Substitutions in a minibinder against a twin-arginine translocation signal domain-containing protein from Alphaproteobacteria

Target sequence: MNLRTTDRRDVLKFATAAMAAALALQPGSGHALGSRNSMIYQLRIYEIFEHNKAAFHARFRDHAVRIMKTYGFDFASLWETATPEKTEFVYLLRWPDAETMKASWDRFMADQEWQRIKDETGARDGKMVGAIEDRAMQAVDYAPRI

Starting binder sequence: MLIKQTISQDGIRVDVKELRRNPDGRYTLTMVVRADGEERELEVESDTGVFSFNVRQDGIDVFVFVRFDEARREFRFLDGRI

Computed backbone of the complex, before any changes:
């Protein structure tokens, strides 16, 4: 079946460099990347697990933040939250534009030290991260600066 | 170069149609991405051989990474979890 929604074909060509960073006004989500504030805020929400979150935080704190910063990641803040159903780790990144965001992510994910650390800690500590939500956002004009 | 490959992970399917090495040394990847019954053709660039893109899955935008392994001349998903 065919029981889920029917096949919706949405053929979308991204501009060169995906987000078309040179055209700061034009991501496909309908948000404007305006000159008023060309910055993009990227919200990342990770499901993490109570049984090994100490290992998750150690990896993120002691390794990921350092390596990510060498690729231009700019952390606005990092938080933990929990409901009865799950524990989440949340962080907010600032980017000057979509092109920089994409390039920095691609370079970080290609980093050999980071890949080795993930392999070693995954073998040692098991799965530490579940689902991840990712949202690129722009500040509204009445937002406090962060 | 023409590389035809299909890879799948976690309900996301990627059909690689073409990988090009541009004169400036960057890669250009053309692929069709399928998730949640939707299909999109994407063209993305990378200077590392790691390519990122968003996919809509279960009402959430998921940030996905694939890597070209030059020695094996094939793509694989990268684990994007930090």
């Amino acid at each position: 079946m065919n029981l889920r929604t029917t096949d919706r074909r949405d053929v979308l060509k991204f501009a060169t460099a995906a987000m078309a960073a040179a055209l700061a006004l034009q991501p496909g989500s309908g948000h404007a990347l305006g000159s008023r504030n060309s910055m993009i805020y990227q919200l990342r929400i990770y499901e993490i697990f109570e049984h090994n979150k100490a290992a998750f935080h150690a990896r993120f704190r002691d390794h990921a933040v350092r390596i990510m910063k060498t690729y231009g990641f700019d952390f606005a803040s990092l938080w933990e939250t929990a409901t009865p159903e799950k524990t989440e780790f949340v962080y907010l990144l600032r980017w000057p534009d979509a092109e920089t965001m994409k390039a920095s992510w691609d370079r970080f994910m290609a980093d050999q030290e980071w890949q080795r650390i993930k392999d070693e800690t995954g073998a040692r500590d098991g799965k530490m991260v579940g689902a991840i939500e990712d949202r690129a956002m722009q500040a509204v004009d009445y937002a406090p600066r962060i | 170069m023409l590389i035809k490959q299909t890879i799948s992970q976690d309900g996301i399917r990627v059909d690689v149609k073409e990988l090009r090495r541009n004169p400036d040394g960057r890669y250009t990847l053309t692929m069709v991405v399928r998730a949640d019954g939707e299909e999109r053709e994407l063209e993305v660039e990378s200077d590392t051989g790691v390519f990122s893109f968003n996919v809509r899955q279960d009402g959430i935008d998921v940030f996905v990474f694939v890597r070209f392994d030059e020695a094996r001349r094939e793509f694989r998903f990268l684990d994007g979890r930090i």

All structures and binding effects described here came from computation rather than measurement.

1. Asp36Lys reversed the charge of a binder loop residue with no steady target contact. The variant was expected to be a far weaker binder than the starting design, which remained the reference, the best design so far and the basis for each new variant. No reliable pose emerged, and the contacts did not explain the loss.

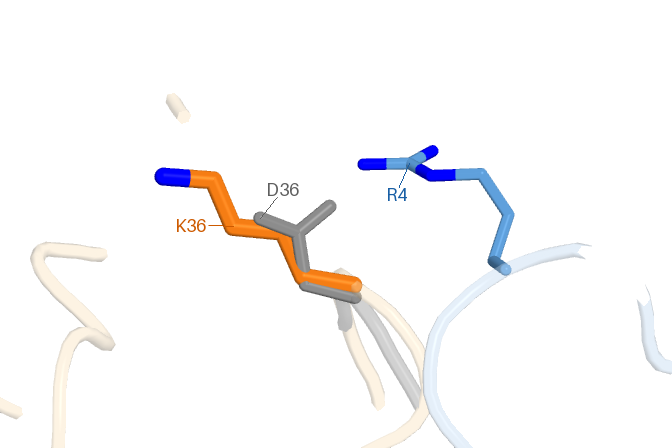
Asp36Lys is overlaid on the reference pose near target Arg4, with the old side chain gray, the new one orange and the target blue. Dashes in these pictures mark polar contacts in a single prediction; the text counts only contacts that most of the models share.

2. Asp58Gly + Leu78Asp changed two binder loop residues, of which only Leu78 steadily touched the target, at Met109. The pair was predicted to be neutral and was not kept. In a shifted pose, Asp78 still met target Met109 and formed a salt bridge with Lys118, while binder Arg67 reached target Met109 and Gln115. Backbone hydrogen bonds lost at binder Ser52 and Arg81 may have offset these gains.

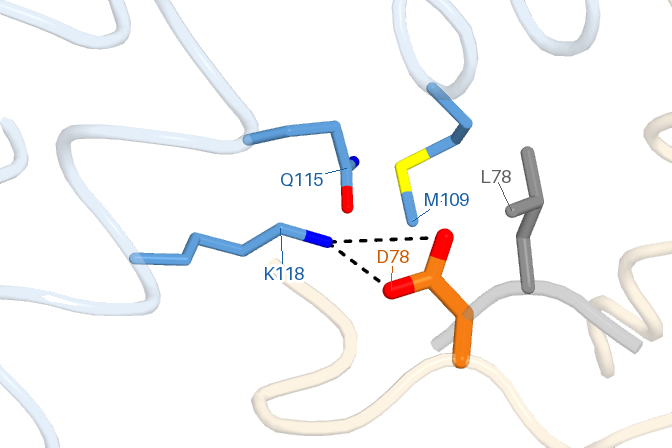
Leu78Asp is shown with target Met109, Gln115 and Lys118.

3. Val50Tyr enlarged a residue on binder strand 5 that lay against Asp106, Met109 and Ala110 of a target helix. By the model, the variant was less likely to bind, and it was dropped. Tyr50 lost the Asp106 contact and the pose moved. Binder Phe63 gained contacts with target Arg44 and Ile132, but backbone hydrogen bonds to target Asp106 and Lys118 disappeared. The ring was probably too bulky here.

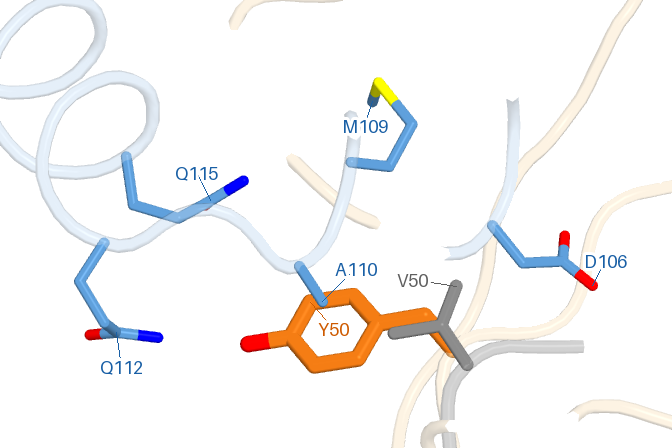
Val50Tyr is shown with target Asp106, Met109 and Ala110.

4. Ile82Val shortened the binder's C-terminal residue, which sat among target Tyr46, Phe60, Met68, Trp105, Phe108 and Trp114 and made a backbone hydrogen bond to Arg59. The substitution was predicted to be beneficial and entered the reference. Val82 kept these contacts and added a backbone hydrogen bond to Tyr46. Binder Asp79 gained a salt bridge with target Lys118, although binder Asp61 lost its backbone pairing with target Asp134. The benefit may have come from a resettling of the binder's tail.

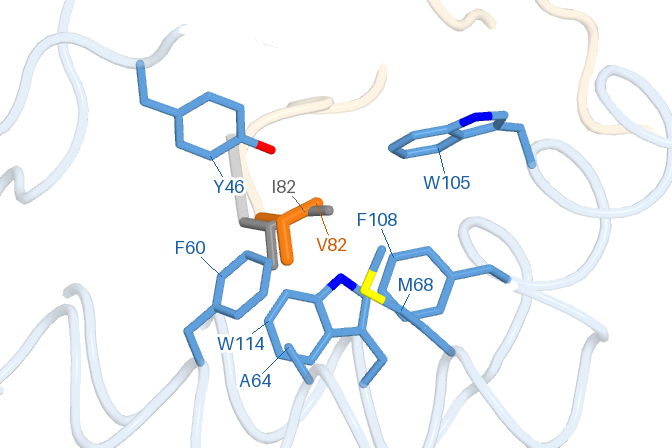
Ile82Val is shown with target Tyr46, Phe60, Trp105, Phe108 and Trp114.

5. Thr48Val + Asp61Asn altered a binder loop residue resting on target Arg107 and Ala110, and a strand 6 residue that grazed target Asp134. Expected to be a far stronger binder, this variant became the reference. The pose shifted, Val48 also reached target Asp106, and Asn61 restored the backbone pairing with Asp134, while binder Val82 lost its hydrogen bond to target Tyr46. Better helix packing and removal of a negative charge beside Asp134 could both have helped, but neither substitution was tested alone.

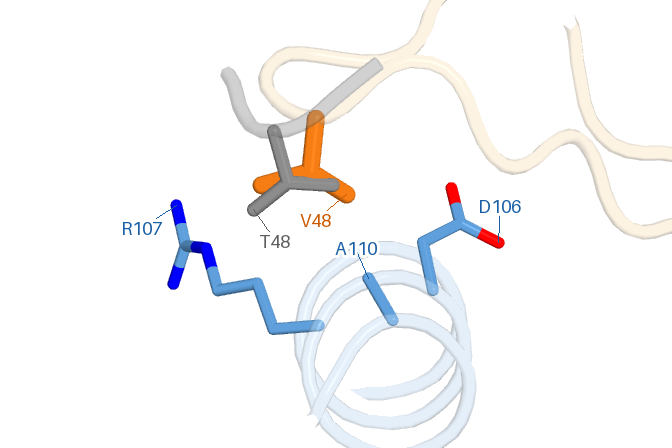
Thr48Val is shown with target Asp106, Arg107 and Ala110.

6. Arg67Glu reversed a charge on binder strand 6, at a site lacking persistent target contact. The model found the variant about as likely to bind, and the reference stood. Although the pose moved, Glu67 also stayed free of the target, suggesting that this charge mattered little.

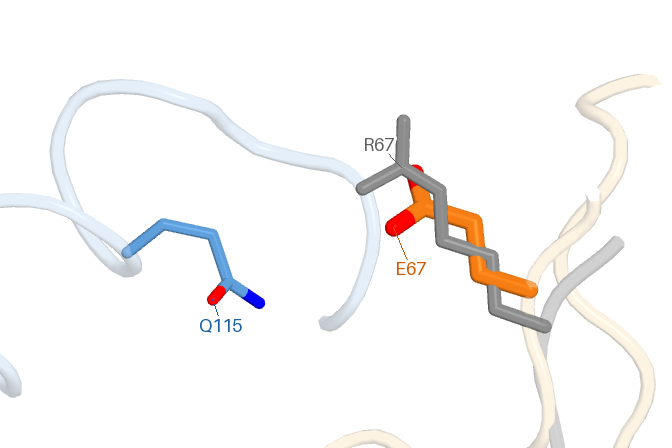
Arg67Glu is shown with target Gln115.

7. Thr28Val + Phe51His replaced a binder strand 3 residue without steady target contact and a strand 5 residue that only brushed target Asp106. The combination was predicted to be strongly deleterious and was discarded. The binder could not be placed with confidence. Its own fold may have suffered, but the two effects could not be separated.

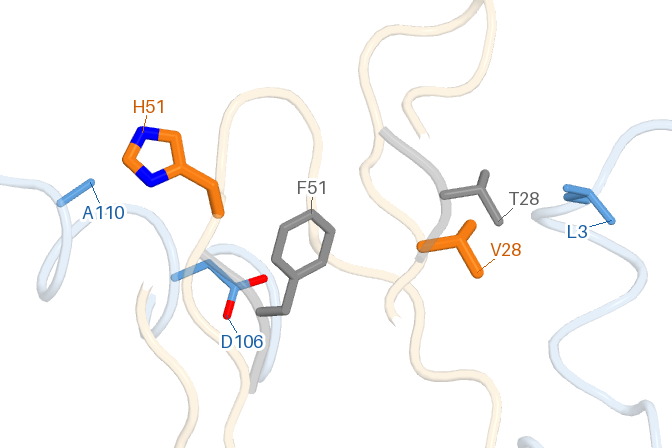
Thr28Val + Phe51His is overlaid on the reference pose with target Leu3, Asp106 and Ala110.

8. Phe65Met removed a ring on binder strand 6 that pressed against target Trp105 and Met109. A far weaker binder was expected, so phenylalanine stayed. Met65 touched only Met109, the pose shifted, and binder Asn54 lost its hydrogen bond to target Asp134. The broad, rigid ring was probably needed to span both helix residues.

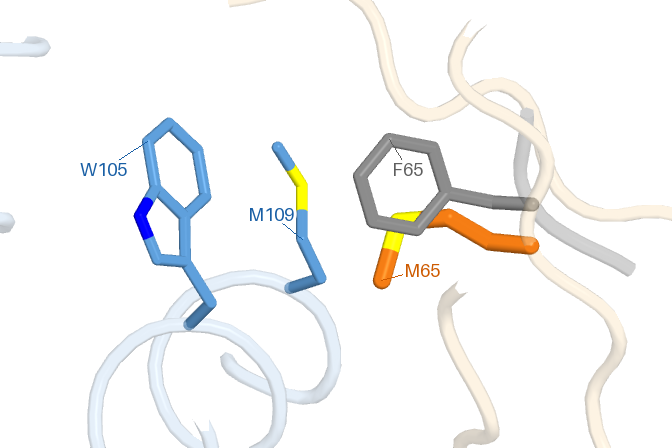
Phe65Met is shown with target Trp105 and Met109.

9. Phe51Lys put a charge on binder strand 5, where phenylalanine had made marginal contact with target Asp106. By the model, binding was far less likely, and the variant was set aside. No dependable pose was found. So slight a contact could hardly explain this, and the ring more plausibly supported the binder's own hydrophobic packing, consistent with variant 7.

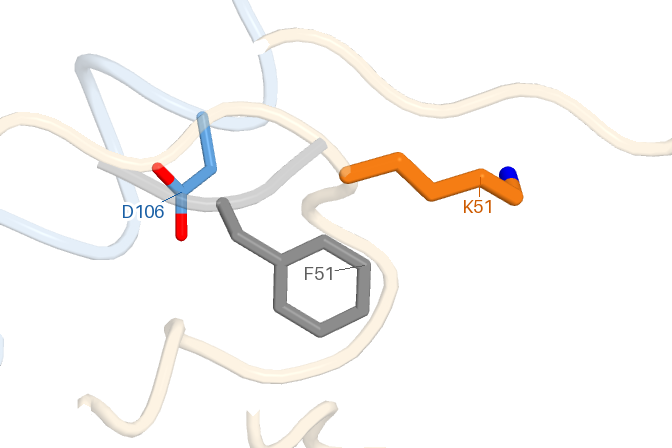
Phe51Lys is overlaid on the reference pose with target Asp106.

10. Phe63Met replaced a ring on binder strand 6 that lay against target Trp105 and Asp134. This was predicted to be beneficial and was carried into the reference. Met63 kept the Trp105 contact and no longer touched Asp134. With no contact gained, the cause was uncertain, but a flexible chain may have fitted the tryptophan without crowding the aspartate.

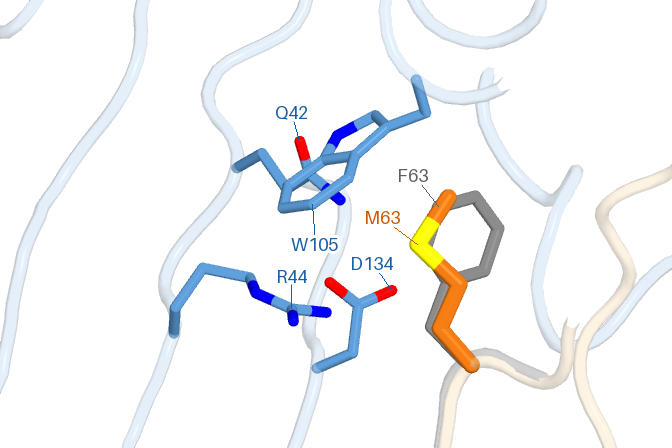
Phe63Met is shown with target Gln42, Arg44, Trp105 and Asp134.

11. Val82Met lengthened the binder's terminal side chain within the target's aromatic pocket. The variant was expected to bind about equally well, and valine was retained. Met82 preserved the pocket contacts and added target Met68, suggesting that the pocket accepted a longer chain without rewarding it.

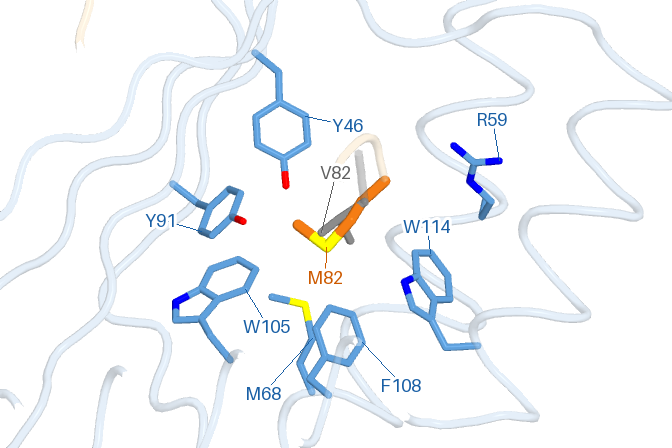
Val82Met is shown with target Tyr46, Met68, Trp105, Phe108 and Trp114.

12. Val50His + Ser52Arg changed two residues on binder strand 5. The valine had rested on target Asp106, Met109 and Ala110, and the serine had hydrogen-bonded to Asp106. The variant was far less likely to bind, by the model, and was not adopted. It gave no trustworthy pose, perhaps because two larger polar residues prevented close approach to the helix.

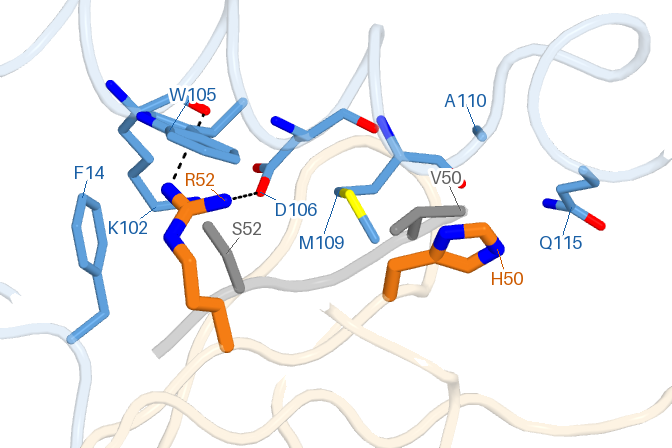
Val50His + Ser52Arg is shown with target Trp105, Asp106, Met109 and Ala110.

13. Ser52Arg alone replaced the binder serine that held target Asp106 through backbone and side-chain hydrogen bonds. It was predicted to be deleterious, leaving the reference unchanged. Arg52 lay against target Trp105 and formed no salt bridge to replace those bonds, while binder Val44 lost contact with target Lys102. A short polar group apparently suited this site better. The larger loss in variant 12 implied that Val50His had added harm.

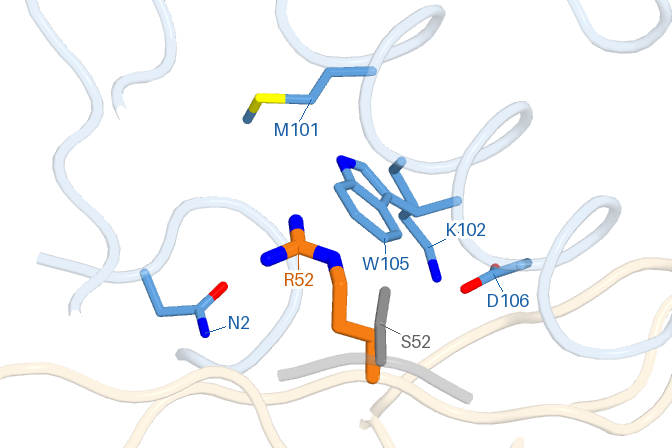
Ser52Arg is shown with target Lys102, Trp105 and Asp106.

14. Asn61Ile changed a binder strand 6 residue whose backbone and side chain both hydrogen-bonded to the backbone of target Asp134. The predicted effect was neutral, and asparagine stayed. Ile61 kept only the backbone pairing, and binder Asn54 lost its bond to Asp134. The amide thus seemed dispensable, and being uncharged may have mattered more.

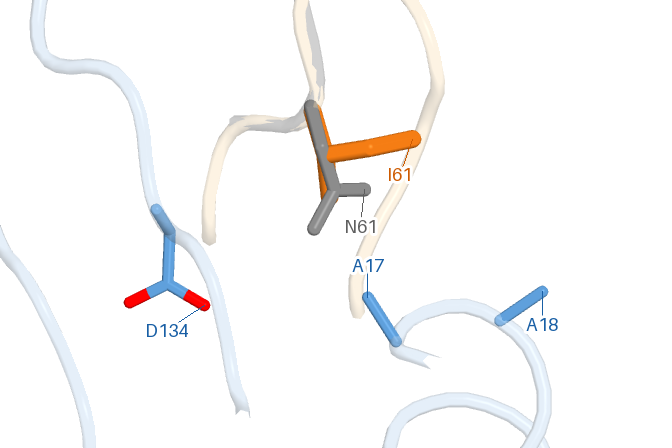
Asn61Ile is shown with target Ala17, Ala18 and Asp134.

15. Val82Pro altered the binder residue that occupied the target's aromatic pocket and made a backbone hydrogen bond to its Arg59. Neither a stronger nor a weaker binder was expected, and the reference stood. In a shifted pose, Pro82 lost that bond but kept the aromatic contacts and added target Met68, so nonpolar packing probably compensated.

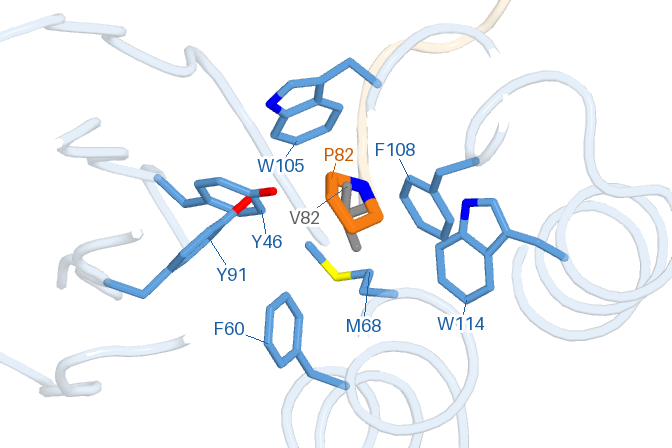
Val82Pro is shown with target Tyr46, Phe60, Met68, Trp105 and Trp114.

16. Arg40Met + Glu45Met removed two charges from binder strand 4. Arg40 had no lasting target contact, and Glu45 made a backbone hydrogen bond to target Lys102. The pair was predicted to be neutral and was not carried forward. Met40 stayed clear of the target and Met45 kept the bond, which presumably needed no particular side chain.

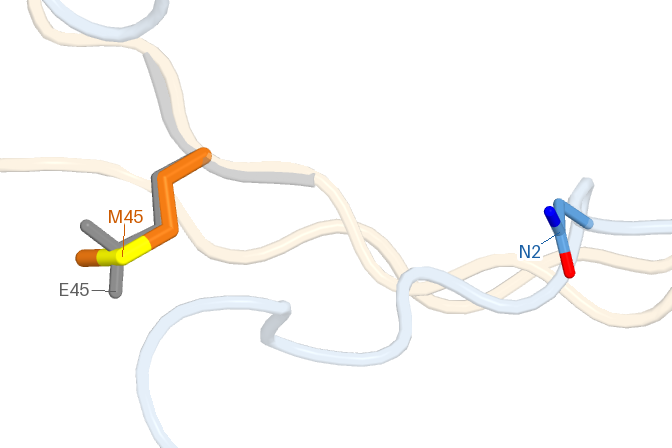
Glu45Met is shown with target Asn2.

The best design overall was variant 10, which carried Thr48Val + Asp61Asn + Phe63Met + Ile82Val. It was expected to be a far stronger binder than the starting design, and its interface was predicted with confidence.

Final binder sequence: MLIKQTISQDGIRVDVKELRRNPDGRYTLTMVVRADGEERELEVESDVGVFSFNVRQDGINVMVFVRFDEARREFRFLDGRV

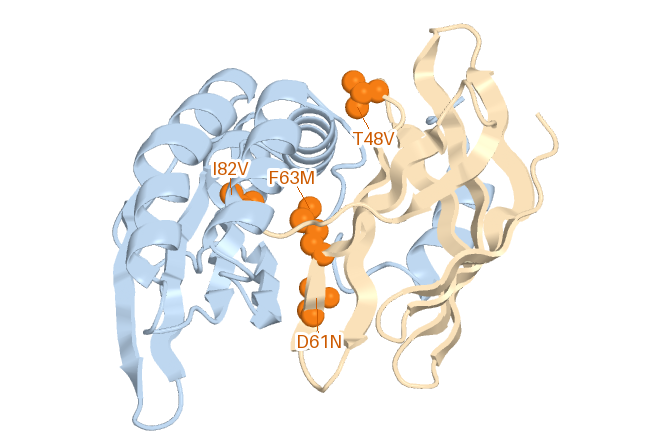
The final complex is shown with the target pale blue, the binder pale orange and the side chains that differ from the start as orange spheres.

The predictions favored a nonpolar residue at binder position 82, in the pocket formed by target Tyr46, Phe60, Trp105, Phe108 and Trp114. Valine outranked isoleucine there, and methionine and proline later matched valine. Along the target helix from Lys102 to Ala110, they favored compact valines at binder positions 48 and 50, a small hydrogen-bonding serine at 52, a flexible methionine at 63 and an aromatic ring at 65. Beside target Asp134, they favored an uncharged binder residue 61 paired backbone to backbone, although its contribution was never separated from that of binder Val48.

The salt bridge from binder Asp47 to target Arg107 and the backbone bonds from binder Asp79 and Arg81 to target Lys118 also formed part of the interface, but these positions were not varied. The changes to avoid, by the model, were bulky side chains at binder positions 50 and 52, loss of the ring at 65, and lysine at 36 or 51, even though those last two positions had little or no contact with the target.